Researcher: The target is a bacterial YybH family protein, or possibly one domain of it. Where does the antibody Fv sit?

Modeller: On a largely helical surface near the N-terminus, taking in nearby loops and a strand. All structures and binding effects here come from computer modelling, without measurement.

Researcher: The target sequence is MPANEPEQLHRLFEQAFNAGDLEALMELYEPDAALIPQPGVTVEGSDGIREALRWFLDRRGQISLDTTLSLRVGDLAYLSNRWTLTGGTMPDGSPAALGATTAEVARRQDDGSWLYVIDNAWGDQATA

The starting Fv is VH: QVQLQESGPGLVAPSQSLSITCTVSGFSISDYILNWVRQPPGKGLEWLGMINYAGNTDYNSALKSRLSISKDNSKSQVFLKMNSLHTDDTARYYCARLRVANPDYWGQGTTLTVSS VL: DIVLTQSPASLSASVGETVTITCRASGNIKYSLAWYQQKQGKSPQLLVYSADSLLDGVPSRFSGSGSGTQYSLKINSLQPEDFGSYYCQHNYNRKFTFGGGTKLEIK

The predicted pose of the binder on its target:
Amino acid sequence: MPANEPEQLHRLFEQAFNAGDLEALMELYEPDAALIPQPGVTVEGSDGIREALRWFLDRRGQISLDTTLSLRVGDLAYLSNRWTLTGGTMPDGSPAALGATTAEVARRQDDGSWLYVIDNAWGDQATA
Amino acid sequence: QVQLQESGPGLVAPSQSLSITCTVSGFSISDYILNWVRQPPGKGLEWLGMINYAGNTDYNSALKSRLSISKDNSKSQVFLKMNSLHTDDTARYYCARLRVANPDYWGQGTTLTVSS
Amino acid sequence: DIVLTQSPASLSASVGETVTITCRASGNIKYSLAWYQQKQGKSPQLLVYSADSLLDGVPSRFSGSGSGTQYSLKINSLQPEDFGSYYCQHNYNRKFTFGGGTKLEIK
Repeated sequence: MPANEPEQLHRLFEQAFNAGDLEALMELYEPDAALIPQPGVTVEGSDGIREALRWFLDRRGQISLDTTLSLRVGDLAYLSNRWTLTGGTMPDGSPAALGATTAEVARRQDDGSWLYVIDNAWGDQATA
Repeated sequence: QVQLQESGPGLVAPSQSLSITCTVSGFSISDYILNWVRQPPGKGLEWLGMINYAGNTDYNSALKSRLSISKDNSKSQVFLKMNSLHTDDTARYYCARLRVANPDYWGQGTTLTVSS
Repeated sequence: DIVLTQSPASLSASVGETVTITCRASGNIKYSLAWYQQKQGKSPQLLVYSADSLLDGVPSRFSGSGSGTQYSLKINSLQPEDFGSYYCQHNYNRKFTFGGGTKLEIK
């Protein structure tokens, strides 16, 4: 089921990611959402987000998300988490060790659930 | 609508191999993870393994040496093979699809009896 | 591998009572715990996901709780249809592990 509170997006993301469930991950985003999967890169819409999330899932690692901020104003929420991805492999075969603090915007849907509108996975990093 | 149906041999002799087929409809197995779970008579559920959208598999560590999961996307089928059967492999075998990252769409299961 | 220890293995209760079933993980699974009900002769049915989130259509007398390594399913005011077997399950690190089950019987 979708998130009933904005910060549940982090728990659901972690669980879907660690289960390897790409379709469950896609359900956490609005169809026209934006994702920043690496500093300086923005992907938009379901196809771009799916491809970016597939790349992360293909590392076959474990992700951990720890909520650091959840600020709700009406139907919008500003969210942040610290995430780490470990235990998988980069495309060159080296161990995966990735992580950052996010900056995210979520929106409440007509059914009361919350979805990502903007997911900057590298919110504590410069994006020149 | 999502449907899953298991079919298998019913009765198999010890030391032989099991092959069970899960045929699905209402979704594409190229987009979803399929799980195999078994339940011996009167006992609990035991996860066997899974196959993801890309064909990568993970298995129950205790059974890994005897298990193989594969699929045929064009036939909407997922296959479970288990070698070197023992009488304690007698169980009902289920296939299941994830919902909210957890198995929730289950077939009816098919019974395997391992007996001489 | 993170194993789940479920207790009690068997529980007798009367209609109208409140019961609690526990599930302990051998390592931190960070809310990645689900609860299932299985009635005799039927496939398992998901009740709770993400430790405390009820699936649509599950009665509000069911509630899940816990974090880290300790989780519980509580059933308030038992109804006749609640008797059966209950399983916890985690999906942490791409392996889907079930607890040993709890058989809930009418007293």

Numbering is sequential along each chain, and the best design so far serves as the template. What happens with arginine in place of VL Tyr49?

Modeller: Predicted binding is much weaker. This framework tyrosine lies against target Leu12 and hydrogen-bonds to the Met1 backbone. The mutant cannot be placed reliably; a flexible, charged side chain may suit that nonpolar patch poorly.

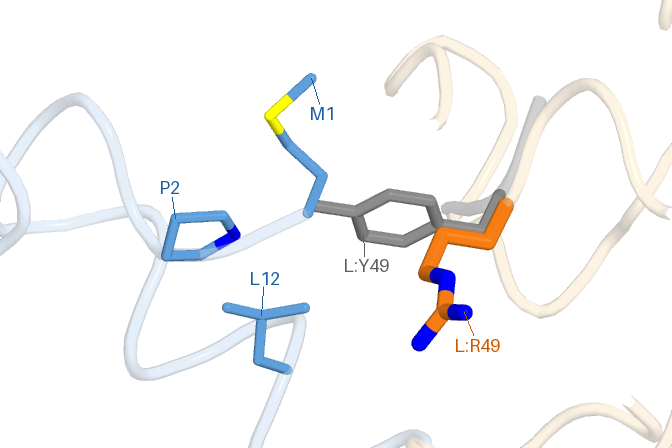
Arginine in place of VL Tyr49 near target Met1, Pro2 and Leu12, with the old side chain gray, the new orange and target residues blue. Throughout, dashed lines are the polar contacts of just the one model drawn; the text follows the consensus of the predictions, so the two can differ.

Researcher: And phenylalanine in place of VL Tyr49?

Modeller: The calculation strongly disfavors it, again leaving the pose uncertain. Only the hydroxyl is removed, which suggests its hydrogen bond to the target backbone matters.

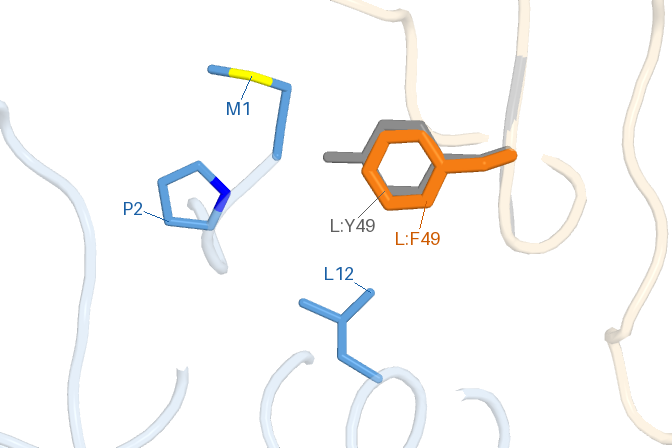
Phenylalanine in place of VL Tyr49, overlaid on the template's pose, with target Met1, Pro2 and Leu12.

Researcher: Tyrosine in place of VL Lys30, in CDR-L1?

Modeller: That mutant is predicted to bind far worse and has no dependable pose. Lysine forms a salt bridge with target Glu14 and a hydrogen bond to Ser64, so losing its charge is a likely cause.

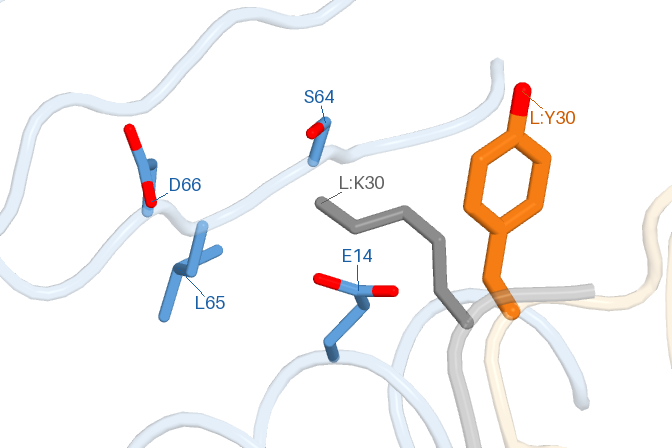
Tyrosine in place of VL Lys30, near target Glu14 and Ser64.

Researcher: Phenylalanine in place of VL Asn91, in CDR-L3?

Modeller: It is predicted to diminish binding sharply. Asparagine rests against target Ala19, perhaps with little room for a ring, though the mutant's placement is too uncertain to tell.

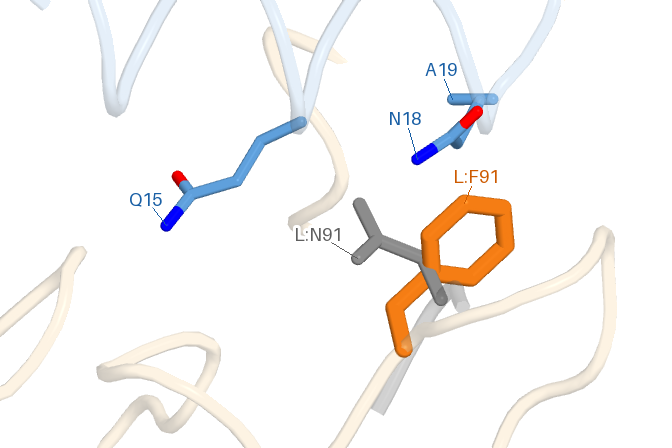
Phenylalanine in place of VL Asn91, near target Gln15, Asn18 and Ala19.

Researcher: Isoleucine in place of VH Val100, in CDR-H3?

Modeller: Predicted binding is stronger, and this becomes the template. Both side chains meet target Met1. VL Arg94 gains contact with target Arg60 while VH Ala101 loses Ala16, so the contacts offer no clear explanation.

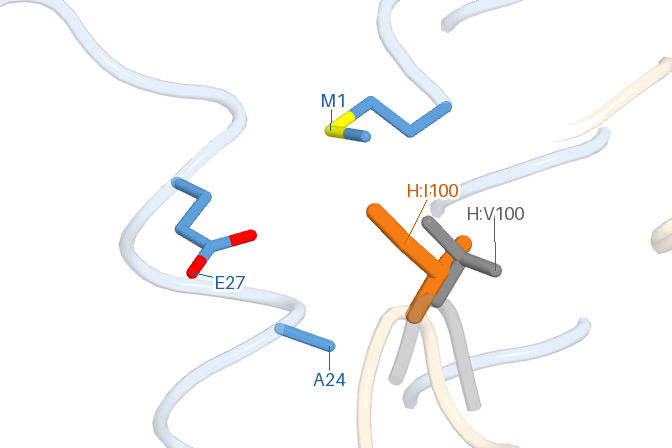
Isoleucine in place of VH Val100, near target Met1, Ala24 and Glu27.

Researcher: Isoleucine in place of VH Leu98, in the same loop?

Modeller: The mutant is predicted to bind worse. Either residue touches target Asp21, and VH Ile33 now does too. Branching nearer the backbone may fit less well, but the contacts don't show why.

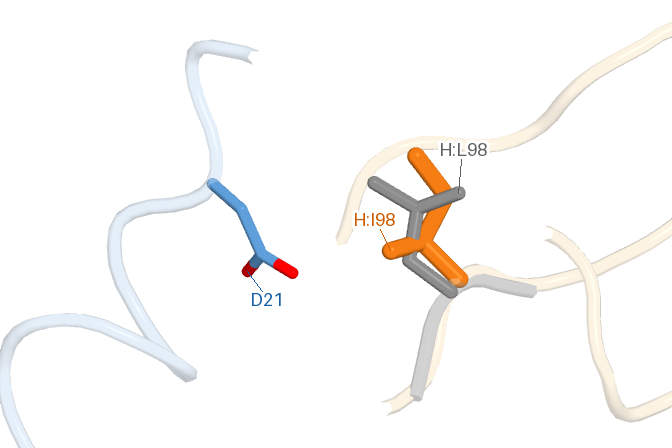
Isoleucine in place of VH Leu98, beside target Asp21.

Researcher: What about VL arginine in place of Tyr92, serine in place of Arg94 and leucine in place of Phe96?

Modeller: Together they are heavily disfavored by the calculation. Position 92 loses target Gln62, and 96 loses Ala19. Arg94 reaches across target Asn18 to Gly20 and over to Arg60 and Gly61, whereas serine only bonds to the Ala19 backbone. VH Asp58 also loses its salt bridge to target Arg60. No single mutation can be blamed.

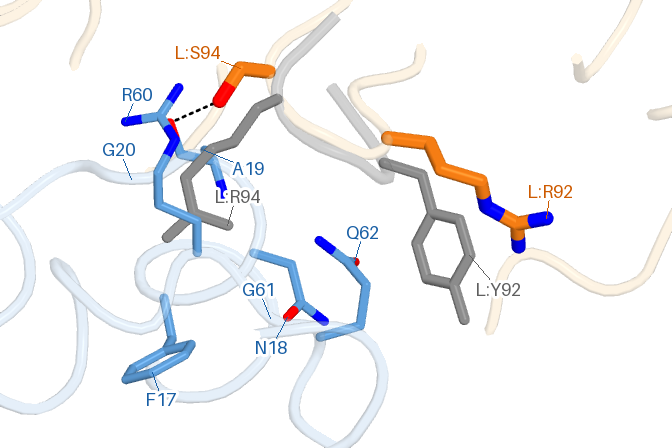
Serine in place of VL Arg94 and arginine in place of VL Tyr92, near target Asn18, Ala19, Arg60 and Gln62.

Researcher: Lysine in place of VH Asp58, in CDR-H2?

Modeller: Predicted binding is far weaker, with no trustworthy pose. The aspartate pairs with target Arg60, and lysine presumably turns that attraction into repulsion.

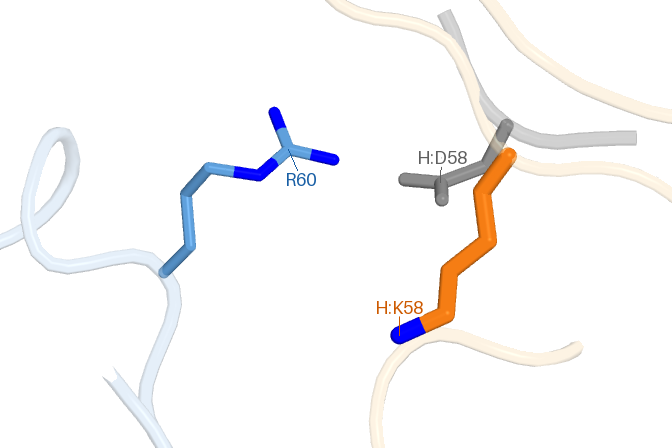
Lysine in place of VH Asp58, near target Arg60.

Researcher: Arginine in place of VH Asp31, in CDR-H1?

Modeller: This is predicted to boost binding and is carried forward. Aspartate sits against target Glu23, acid beside acid. Arginine keeps the contact with a complementary charge, which probably outweighs its closeness to target Arg50.

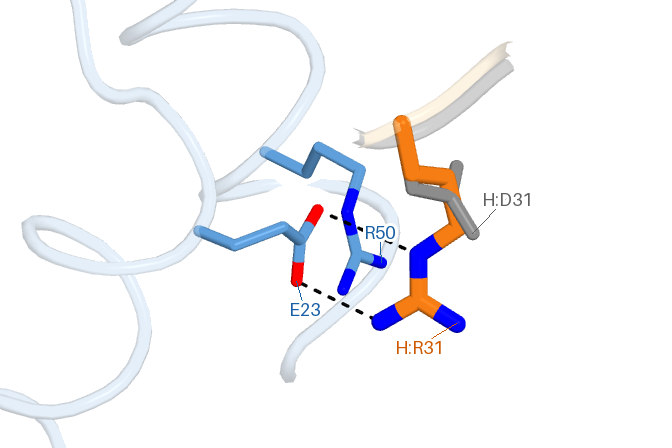
Arginine in place of VH Asp31, with target Glu23 and Arg50.

Researcher: On this template, how does phenylalanine in place of VL Asn91 fare?

Modeller: It is predicted to bind much worse. The ring touches target Asn18 as well as Ala19, but VH Tyr53 loses target Arg54, Leu57 and Asp58. The added bulk may shift the whole Fv.

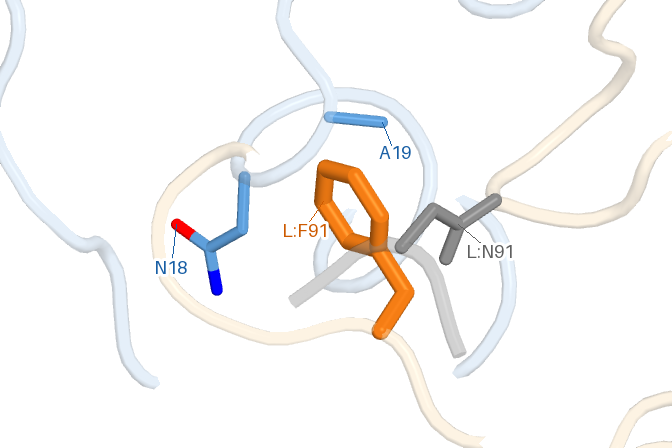
Phenylalanine in place of VL Asn91, with target Asn18 and Ala19.

Researcher: And VH aspartate in place of Asn56, asparagine in place of Asp58 and proline in place of Arg99?

Modeller: Predicted binding is about the same, so the template stays. The salt bridge to target Arg60 moves from position 58 to 56, suggesting either can supply the acid. Proline gives up Arg99's bridges to target Asp21 and Glu27, though gains and losses could be cancelling.

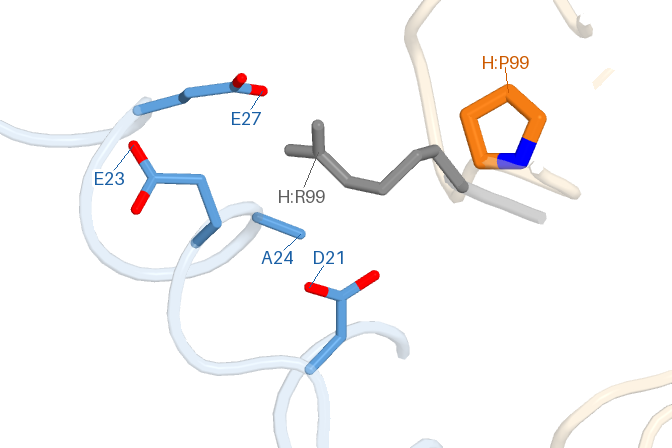
Proline in place of VH Arg99, near target Asp21 and Glu27.

Researcher: VH valine in place of Leu34, histidine in place of Arg99 and alanine in place of Ile100?

Modeller: The calculation favors this mutant, making it the template. Position 34 has no lasting target contact either way. Histidine drops the salt bridges and only grazes target Met1 and Glu27. Alanine meets Met1, while isoleucine in the preceding model lies against Gln15 and Ala16. VL Tyr92 gains a backbone hydrogen bond to target Gln62, and VL Phe96 contacts Ala19. Smaller residues may help the Fv settle, but the credit cannot be divided.

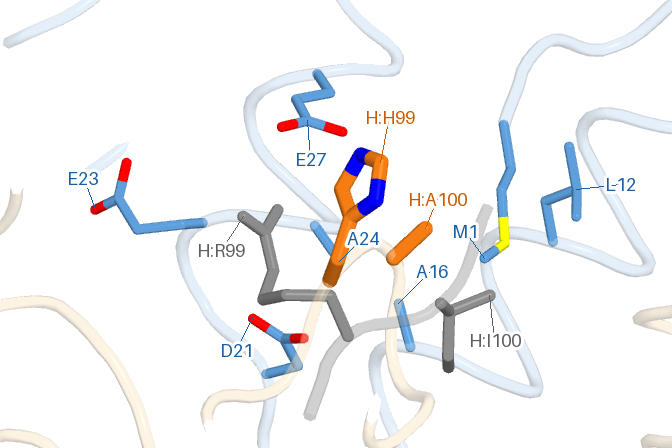
Alanine in place of VH Ile100 and histidine in place of VH Arg99, near target Met1, Ala16, Asp21 and Glu27.

Researcher: With those included, phenylalanine in place of VL Asn91?

Modeller: Predicted binding is again much weaker. Asparagine only brushes target Gln15 and Ala19; the ring presses on both and on Asn18. VH Tyr53 and VL Tyr92 lose their hydrogen bonds to target Asp58 and Gln62 respectively, consistent with crowding.

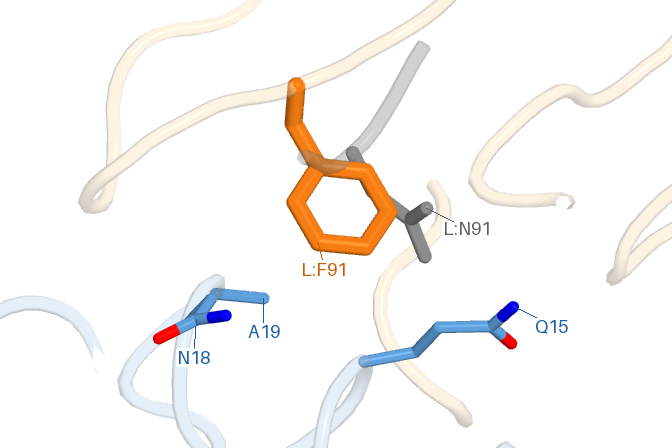
Phenylalanine in place of VL Asn91, against target Gln15, Asn18 and Ala19.

Researcher: Valine in place of VL Ser32, in CDR-L1?

Modeller: That is predicted to diminish binding greatly. Valine leans on target Gln15, which serine hardly reaches, and hydrogen bonds from VL Tyr31 to Gln15 and VL Ser50 to Arg11 disappear. A branched, nonpolar group seems to disturb this polar network.

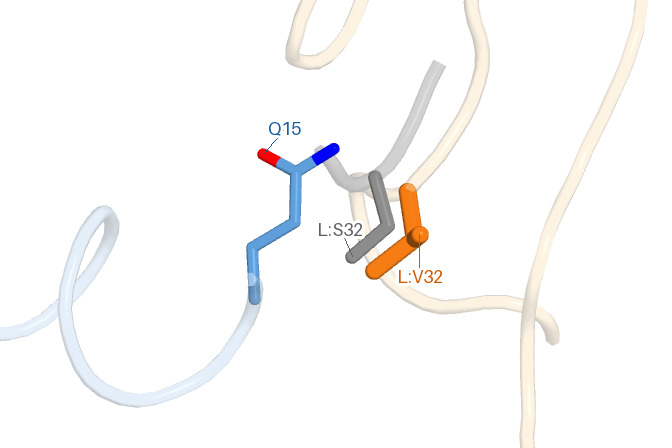
Valine in place of VL Ser32, beside target Gln15.

Researcher: Glutamine in place of VH Leu98?

Modeller: The mutant is predicted to bind far worse. Glutamine hydrogen-bonds to target Asp21, but VH Tyr53 loses target Leu57 and Asp58, and VL Phe96 loses Ala19. Since isoleucine also falls short, leucine's particular shape may matter.

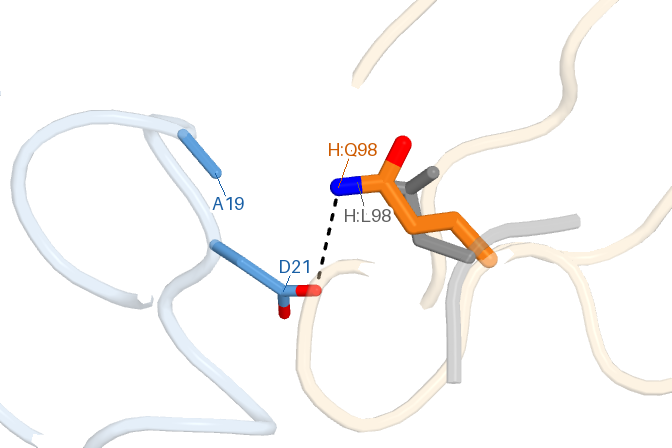
Glutamine in place of VH Leu98, near target Ala19 and Asp21.

Researcher: What if that glutamine comes with threonine in place of VH Asn102 and phenylalanine in place of VL Asn91?

Modeller: The calculation strongly disfavors the combination. Threonine sits closer against target Met1 and the ring meets Ala19, but glutamine only skims Asp21, and VH Tyr53 loses the same partners. Two of these mutations fare badly alone, so threonine's effect is unknown.

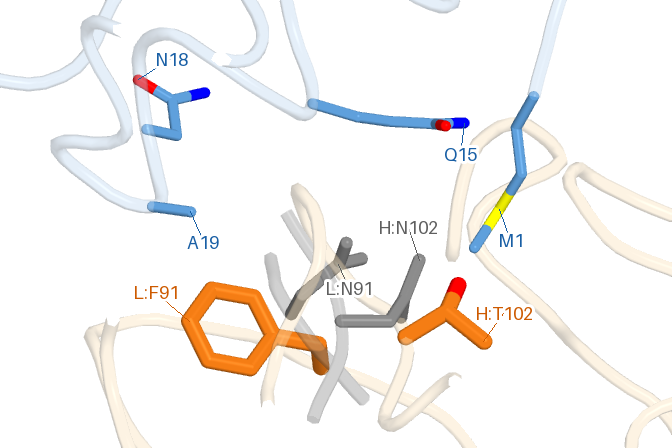
Phenylalanine in place of VL Asn91 and threonine in place of VH Asn102, near target Met1, Gln15, Asn18 and Ala19.

Researcher: And VH threonine in place of Ser30, isoleucine in place of Asn56 and glutamine in place of Leu98?

Modeller: Predicted binding is far weaker. Position 30 stays clear of the target, and 56 still just grazes target Arg60. Glutamine bonds to Asp21 while VH Tyr53 loses Leu57 and Asp58, as with glutamine alone, making it the likeliest cause.

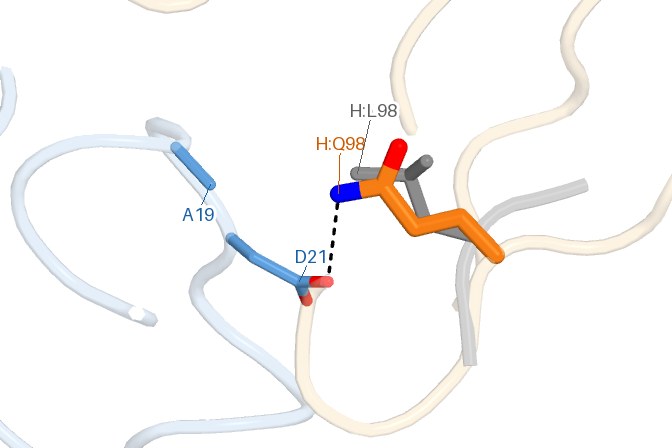
Glutamine in place of VH Leu98 in the triple mutant, near target Ala19 and Asp21.

Researcher: Which design is best overall?

Modeller: The one with VH Arg31, Val34, His99 and Ala100, and VL unchanged. It is predicted to bind far better than the start, with a confidently modelled interface in which VH Arg31 forms a salt bridge to target Glu23.

Its sequence is VH: QVQLQESGPGLVAPSQSLSITCTVSGFSISRYIVNWVRQPPGKGLEWLGMINYAGNTDYNSALKSRLSISKDNSKSQVFLKMNSLHTDDTARYYCARLHAANPDYWGQGTTLTVSS VL: DIVLTQSPASLSASVGETVTITCRASGNIKYSLAWYQQKQGKSPQLLVYSADSLLDGVPSRFSGSGSGTQYSLKINSLQPEDFGSYYCQHNYNRKFTFGGGTKLEIK

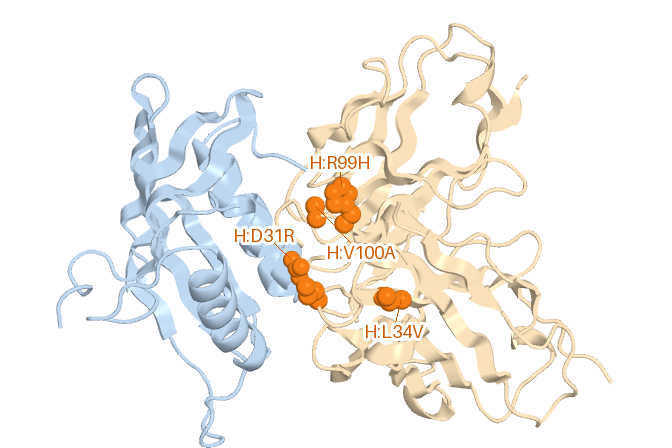
The final complex, with the target pale blue, the Fv pale orange and side chains differing from the start as orange spheres.

Researcher: So what does this target want from a binder?

Modeller: The predictions favor matched charges: arginine at VH 31 for target Glu23, lysine at VL 30 for Glu14, and an acid at VH 58, or perhaps 56, for Arg60. They favor tyrosine at VL 49, hydroxyl included, by the target's N-terminus, and leucine at VH 98 against Asp21.

The best model also rests on VH Tyr53 against target Leu22, Arg54, Leu57 and Asp58; VL Tyr31, Ser50 and Asp52 around Arg11 and Gln15; and VL Tyr92, Arg94 and Phe96 across Gln62, Arg60 and Ala19. Histidine and alanine at VH 99 and 100 are favored as a set with VH Val34.

The calculation disfavors a positive charge at VH 58, glutamine or isoleucine at VH 98, and extra bulk at VL 32 or 91, where small polar residues appear to fit. A new local contact is a poor trade when established ones elsewhere give way.